Engineer: What surface does this minibinder cover? Its target is a bacterial DUF438 domain-containing protein.

Target sequence: MSEFIDNEGRIILPTGSLSVSELVSLLNTIPIEVTFVDAQDTVRYFSQAKDRVFTRTRAIIGRKVQQCHPPASVPLVQKILDDFRSGARDSAAFWITHKQKFVHIEYFALRNEQGGYLGTLEVTQDLTERKKLEGERRLDGP

Starting binder: MEVTREEMLELLVQPAALDAWLDMMMVGDDPENAREDARRYLLKESDDLVQFRYEFYQEYLEQQ

Predicted complex (target, then binder):
């Protein structure tokens, strides 16, 4: 029996457990788009958010992330990856207007408990409507 | 039946295929120049990268 999988086939985590089906639904339901690139720069996963800002297909899985960027951008991408791997920084953020949406993109270095580099997480959010929110709306309202 | 490089390029140079590729790459400014640049790079890419773009676009079409 794996120390990371329980008798019911659930993934054991520090604060609980999830089935694979629950994890997939969770990642696809949060209002963000995630892409994970491993420590060898290989694209390993992306979430299938319902209304994605940027197109992703399974064809990118197994490809080097540098192959998924315009050639002119590759030096910048490489610098970010090198800085994450060396520990020079742990995140990088930028935002753009894309098809009339305000889109925020942030890259995060993922590290194990010993500080070892696991890879890079890309987090993309369409903040167009959320940055317009004012005041409060309570659960029991209106 | 195997699709040739030339057959793949005939599809991939079209605006719809270029736009899908550019969207994956998060290109957000000057779309007319971006499309022209993407076409120019495509014609010089290795067979492997042309195959990658072709597989990407085929799956994109299946998602529509």
């Amino acid at each position: 029996m794996s120390e990371f999988i329980d008798n019911e086939g659930r993934i054991i985590l520090p604060t609980g457990s999830l089935s694979v089906s629950e994890l997939v639904s969770l990642l696809n339901t949060i209002p963000i788009e995630v892409t994970f690139v491993d420590a060898q720069d290989t694209v390993r996963y992306f979430s299938q958010a319902k209304d994605r800002v940027f197109t992703r297909t399974r064809a990118i899985i197994g490809r080097k992330v540098q192959q998924c960027h315009p050639p002119a951008s590759v030096p910048l991408v490489q610098k970010i990856l090198d800085d994450f791997r060396s520990g020079a920084r742990d995140s990088a953020a930028f935002w753009i207007t894309h098809k009339q949406k305000f889109v925020h993109i942030e890259y995060f270095a993922l590290r194990n408990e010993q500080g070892g580099y696991l890879g890079t997480l890309e987090v993309t959010q369409d903040l167009t409507e959320r940055k317009k929110l004012e005041g409060e709306r309570r659960l029991d309202g209106p | 039946m195997e699709v040739t490089r030339e057959e793949m390029l005939e599809l991939l140079v079209q605006p719809a295929a270029l736009d899908a590729w550019l969207d994956m790459m998060m290109v957000g400014d000057d779309p007319e120049n971006a499309r022209e640049d993407a076409r120019r790079y495509l014609l010089k890419e290795s067979d492997d990268l042309v195959q990658f773009r072709y597989e990407f676009y085929q799956e994109y079409l299946e998602q529509q």

Analyst: The site centres on the target's F54 to T57 loop and the mostly helical stretch from R58 to P71. The binder's second helix and following loop reach across this area to target H98 and E122, while its fourth helix lies against target I60, R63 and Q67. All structures and binding outcomes here are computed, and none is measured. Each trial is compared with the best design so far, the reference.

Engineer: Does the binder replacement M24K do anything to binding?

Analyst: Yes, it weakens predicted binding. Methionine rests against target T55 and C68. Lysine instead forms a salt bridge with target E122, but comes close to the positive R56, and binder D23 loses its hold on target T55. The new charge pair apparently cannot repay those costs.

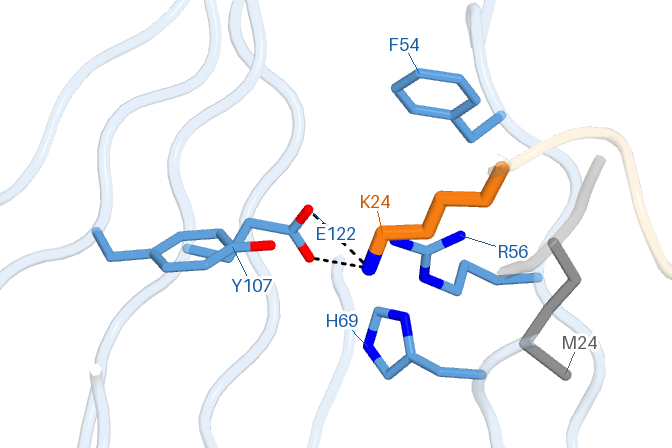
M24K near target R56, H69 and E122, with the old binder overlaid on the new pose (old side chain gray, new orange, target residues blue). Dashes in these pictures mark polar contacts in a single prediction; the text goes by what most predictions agree on, which may be fewer bonds.

Engineer: Can F52I be regarded as beneficial?

Analyst: No, it is predicted to be very detrimental. Phenylalanine sits among target A59, I60, R63, Q67 and C68. The variant cannot be placed reliably, so its contacts are unknown, but a smaller, branched side chain may fill this site poorly.

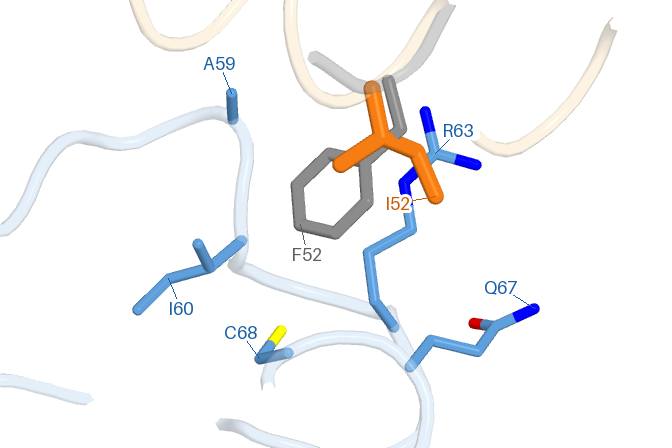
F52I among target A59, I60, R63, Q67 and C68.

Engineer: Would a variant with M26Q, L49F and F56A bind less well than the reference?

Analyst: Yes, far less well in the prediction. Binder Q26 hydrogen-bonds to target E122 and binder F49 still meets target Q67, but alanine gives up the ring's packing against target T55, T57 and I60. That loss is a plausible cause, though the trial does not isolate it.

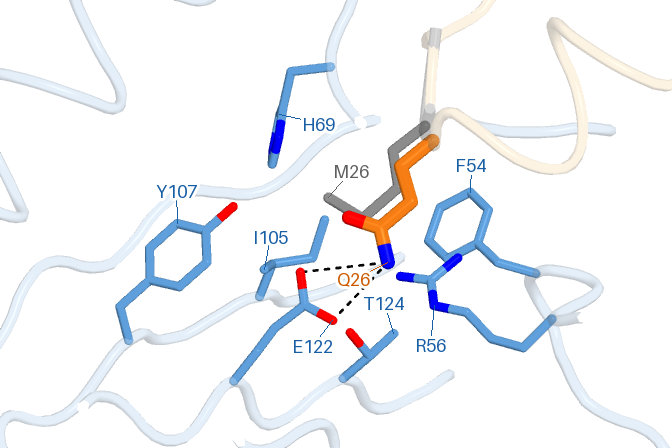
M26Q near target F54, R56 and E122.

Engineer: Does L49Q affect binding at all?

Analyst: Yes, it strengthens predicted binding and enters the reference. Leucine only leans on target Q67, whereas glutamine hydrogen-bonds to its side chain and backbone. An amide seems to suit this polar spot. Binder D48 also gains a bond to target Q67, and binder E55 pairs with target R63.

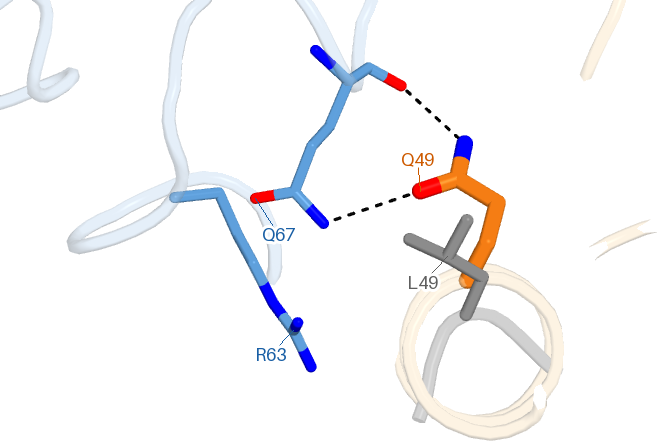
L49Q beside target R63 and Q67.

Engineer: Are V3I and D23S together helpful for engaging the target?

Analyst: Yes, the predictions favor the pair, and both are carried forward. Binder position 3 makes no lasting contact either way. Serine keeps hydrogen bonds to target T55 while dropping aspartate's links to target H98 and K99, and binder M26 gains packing on target F94 and I96. Location makes serine the likelier contributor, but neither replacement is tested alone.

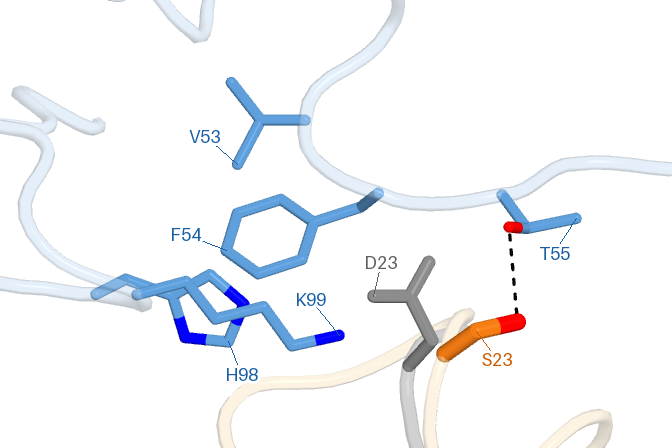
D23S near target T55, H98 and K99.

Engineer: Would the Y41V variant bind less well?

Analyst: No, it is expected to bind about as well, and the reference keeps tyrosine. Both side chains reach target P71 from the third helix, suggesting that this contact does not need a ring.

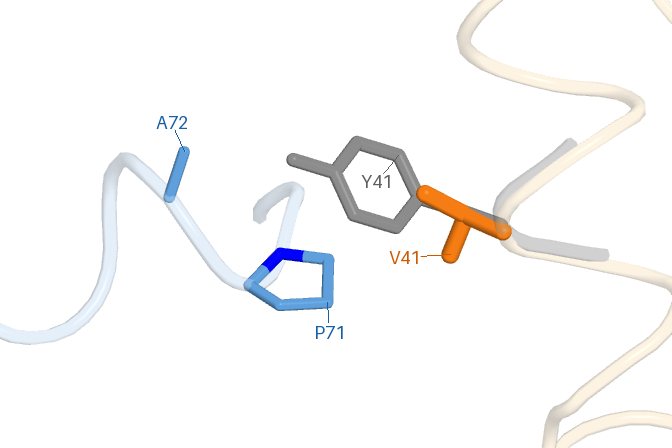
Y41V beside target P71 and A72.

Engineer: Does M25Y make any difference?

Analyst: Not really, it is neutral in the prediction, so methionine stays. Either loop residue rests on target P70, and the ring finds no additional partner.

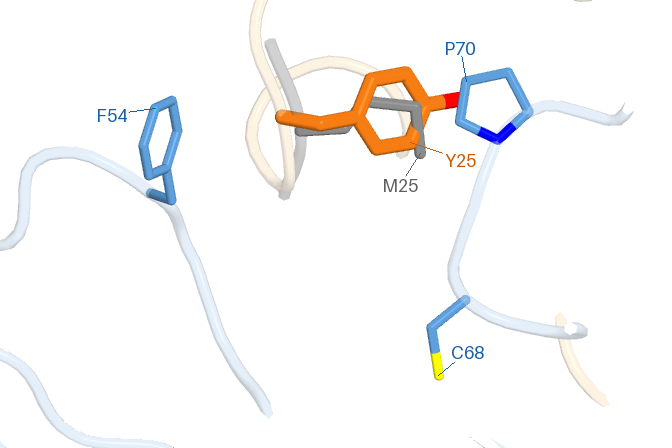
M25Y near target F54, C68 and P70.

Engineer: Can S23N, D48N and E55L count as an improvement?

Analyst: No, their computed effect is detrimental. Binder N23 adds hydrogen bonds to target V53 and H98, but the other replacements remove both salt bridges to target R63, leaving a hydrogen bond from binder N48. Binder M26 also loses target F94 and I96. Lost charge pairing may outweigh the gains, though the replacements cannot be judged separately.

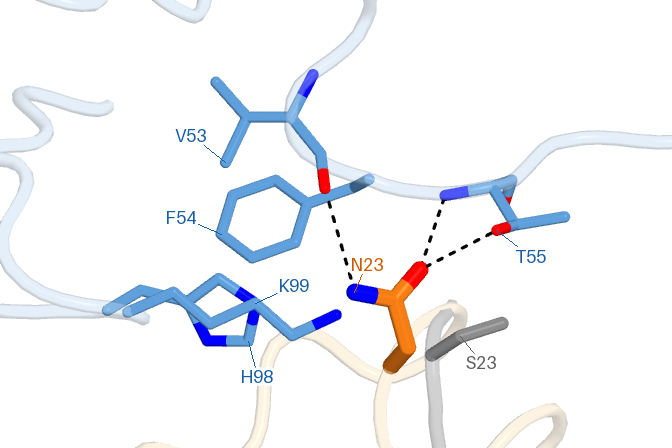
S23N near target V53, T55 and H98.

Engineer: Would M26K leave binding weaker than in the reference?

Analyst: No, predicted binding is about the same, and it is not adopted here. Lysine keeps contact with target F54 and F94, trades I96 for I105, and forms a salt bridge with target E122. Repulsion from nearby target R56 may offset that attraction.

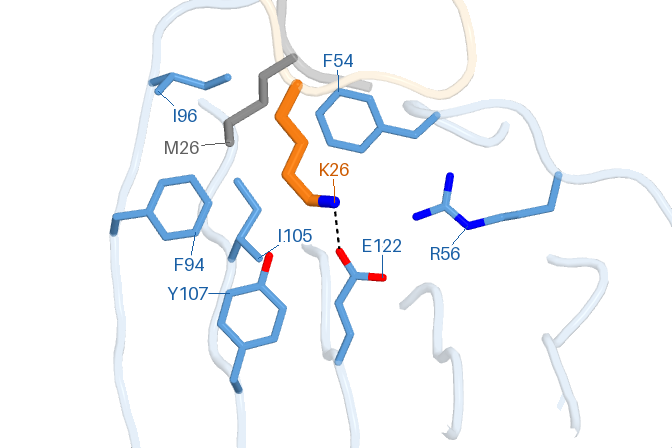
M26K among target F54, R56, F94, I105 and E122.

Engineer: Does E59D change binding?

Analyst: Not really, it is modelled as neutral, and glutamate stays. The shorter acid still touches target T57 and exchanges a salt bridge with target R58 for a hydrogen bond to the backbone of target A59, apparently an even trade.

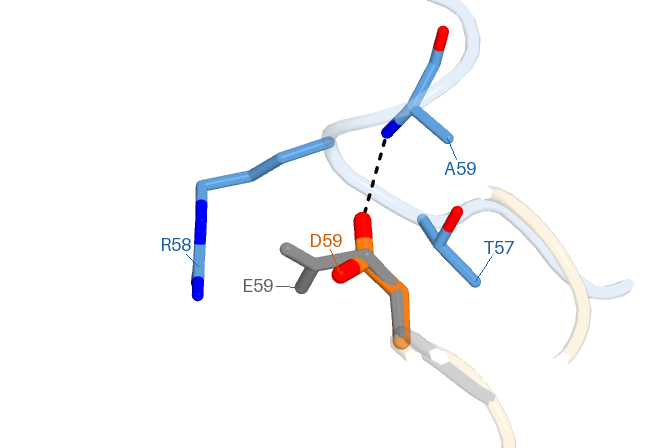
E59D beside target T57, R58 and A59.

Engineer: Is D48E beneficial?

Analyst: No, it is predicted to be detrimental. Both acids form a salt bridge with target R63 and a hydrogen bond with target Q67, so the contacts do not explain the loss.

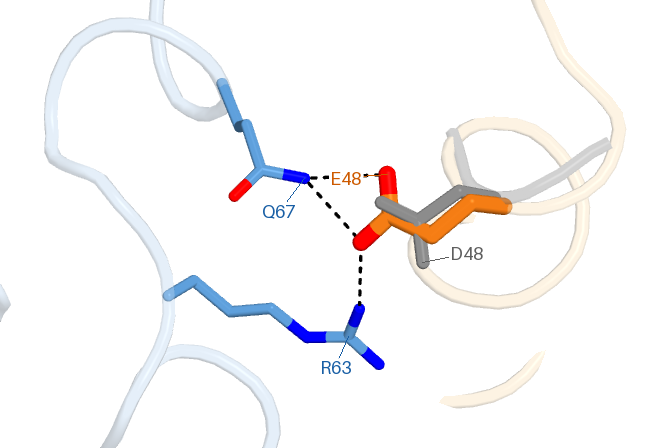
D48E beside target R63 and Q67.

Engineer: Would combining V27L, Y41H and Y60R give a weaker binder?

Analyst: Yes, far weaker by prediction. In the reference, these positions respectively graze target H98, meet target P71 and rest on target T55. The variant has no dependable placement, so the damage cannot be traced to one contact or replacement.

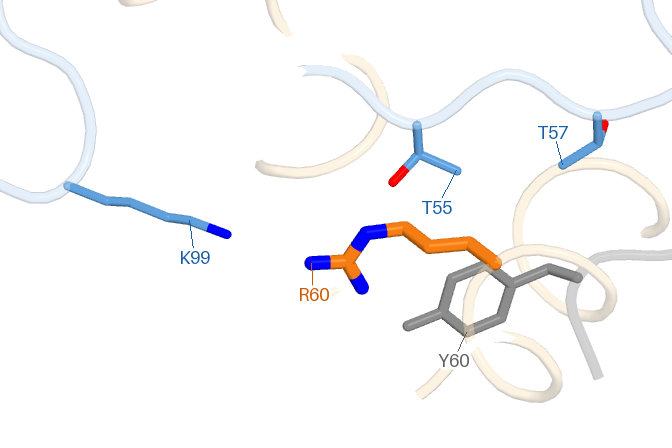
Y60R near target T55, T57 and K99.

Engineer: Do W21F and M26Y do anything to binding?

Analyst: Yes, they weaken it in the model. Binder W21 only brushes target Q67, while phenylalanine reaches target H69 and P70. Tyrosine keeps target F54 and I96 but swaps F94 for H98. With packing gained elsewhere too, the contacts offer no clear explanation.

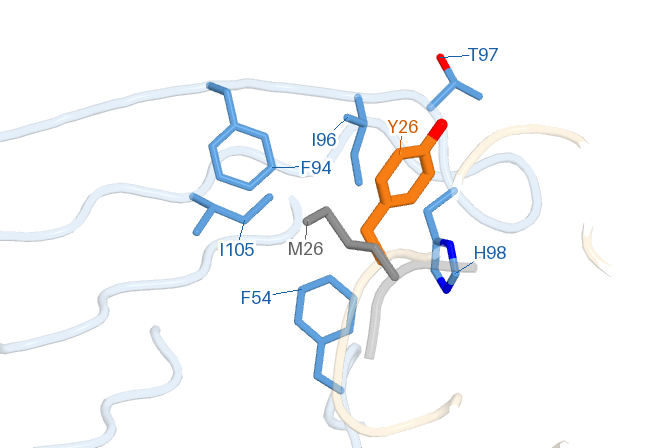
M26Y among target F54, F94, I96 and H98.

Engineer: Can M26K, P31N and E32D together be regarded as beneficial?

Analyst: Yes, predicted binding improves, and all three join the reference. Methionine lies against target F54, F94 and I96. Lysine meets target F54, F94 and I105, and both packs and pairs with target E122. Binder M25 regains target C68 and H69, and binder V27 bonds through its backbone to target H98. Yet M26K alone makes nearly the same contacts and is neutral. Binder positions 31 and 32 have no persistent target contact, so they may help indirectly, perhaps by shaping the loop.

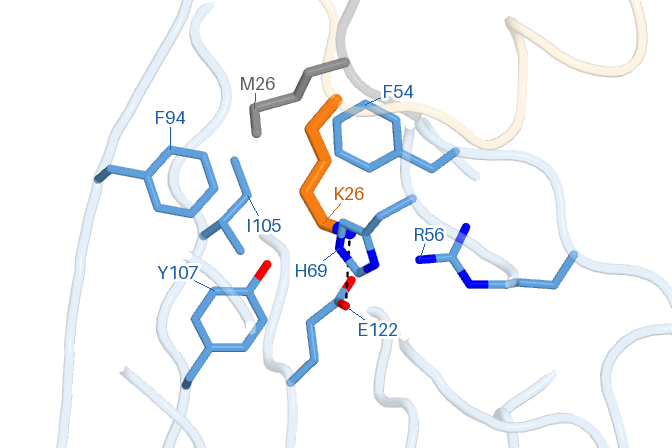
M26K near target F54, R56, F94, I105 and E122.

Engineer: Would M25R with D48G bind less well than this reference?

Analyst: Yes, the predicted loss is large. Arginine abandons methionine's seat on target C68, H69 and P70, and glycine forfeits the bonds to target R63 and Q67. Binder K26 also slips off target F94 and I105. Either replacement, or both, could be responsible.

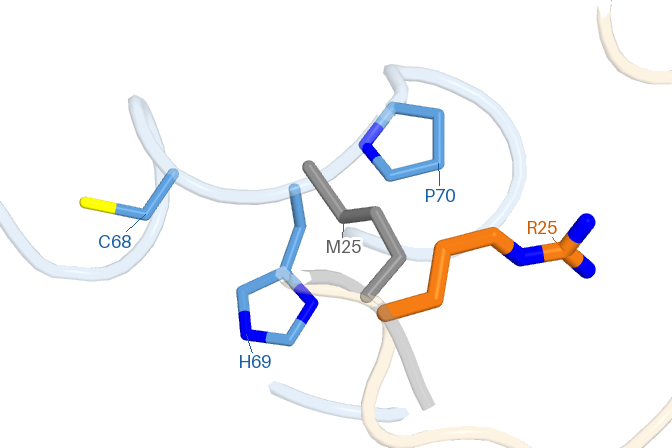
M25R with target C68, H69 and P70.

Engineer: Does E59K have any effect?

Analyst: Yes, it greatly weakens predicted binding, and no trustworthy bound arrangement emerges. Glutamate lies on target T57, next to the positive R58. Since aspartate is tolerated in an earlier reference, charge repulsion is a reasonable inference.

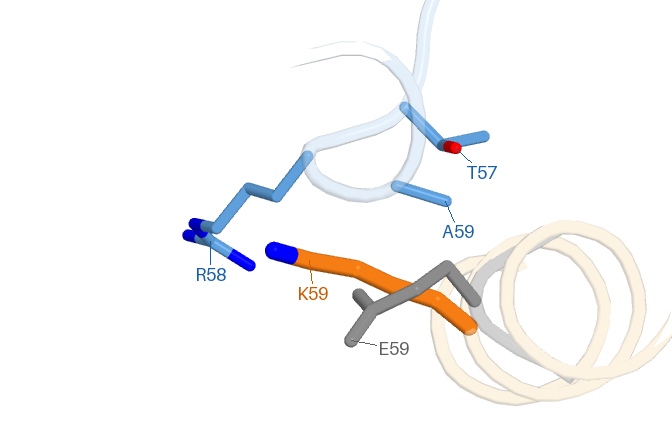
E59K near target T57, R58 and A59, with the variant overlaid on the earlier design's pose.

Engineer: Do Q51P and Y60W help engagement?

Analyst: No, they are computed to be detrimental. Tryptophan only skims target T55, where tyrosine packs. Binder Q51 hardly reaches the target, but proline may distort its helix, which would fit the loss of bonds from binder D48 and Q49 to the target's R63 and Q67 patch. Neither effect is isolated.

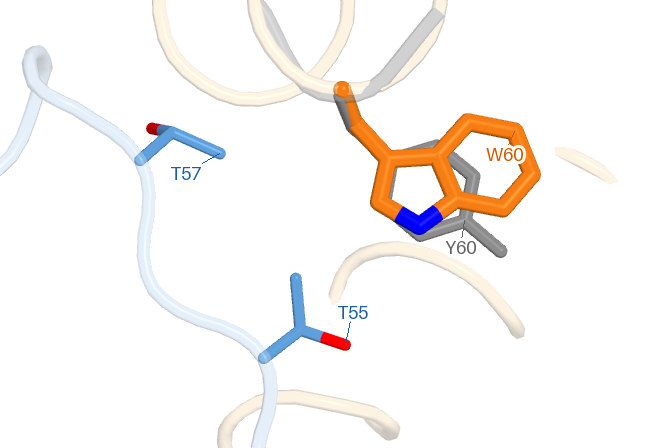
Y60W beside target T55 and T57.

Engineer: Which design is best overall?

Analyst: The one carrying V3I, D23S, M26K, P31N, E32D and L49Q. It is predicted to bind far better than the start, with a confidently modelled interface.

Final binder: MEITREEMLELLVQPAALDAWLSMMKVGDDNDNAREDARRYLLKESDDQVQFRYEFYQEYLEQQ

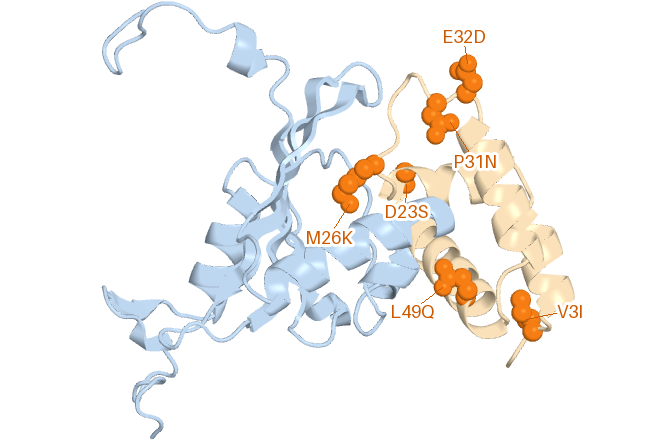
The final complex, with the target pale blue, the binder pale orange and side chains differing from the start as orange spheres.

Engineer: What does this target want from a binder?

Analyst: The predictions favor aromatic packing bordered by polar partners. Binder F52 fills the site between target I60 and C68. Binder F56 and Y60 cover target T57 and T55, though their importance is inferred from combined replacements. Target R63 and Q67 suit a short acid at binder position 48, glutamine at 49 and probably an acid at 55.

Around the end of the binder's second helix, the favored arrangement has serine at 23 bonding to target T55, methionine at 24, and methionine or tyrosine at 25 against target P70. Lysine at 26 offers a carbon chain to target F54 and F94 and a charge to target E122, but comes out ahead only alongside binder N31 and D32. Binder position 41 tolerates valine, and 59 accepts either acid.

The predictions argue against lysine at binder positions 24 and 59, isoleucine at 52 and glutamate at 48. Less certainly, they discourage removing the acids facing target R63, shrinking binder F56, placing arginine at 25 or putting proline in the fourth helix.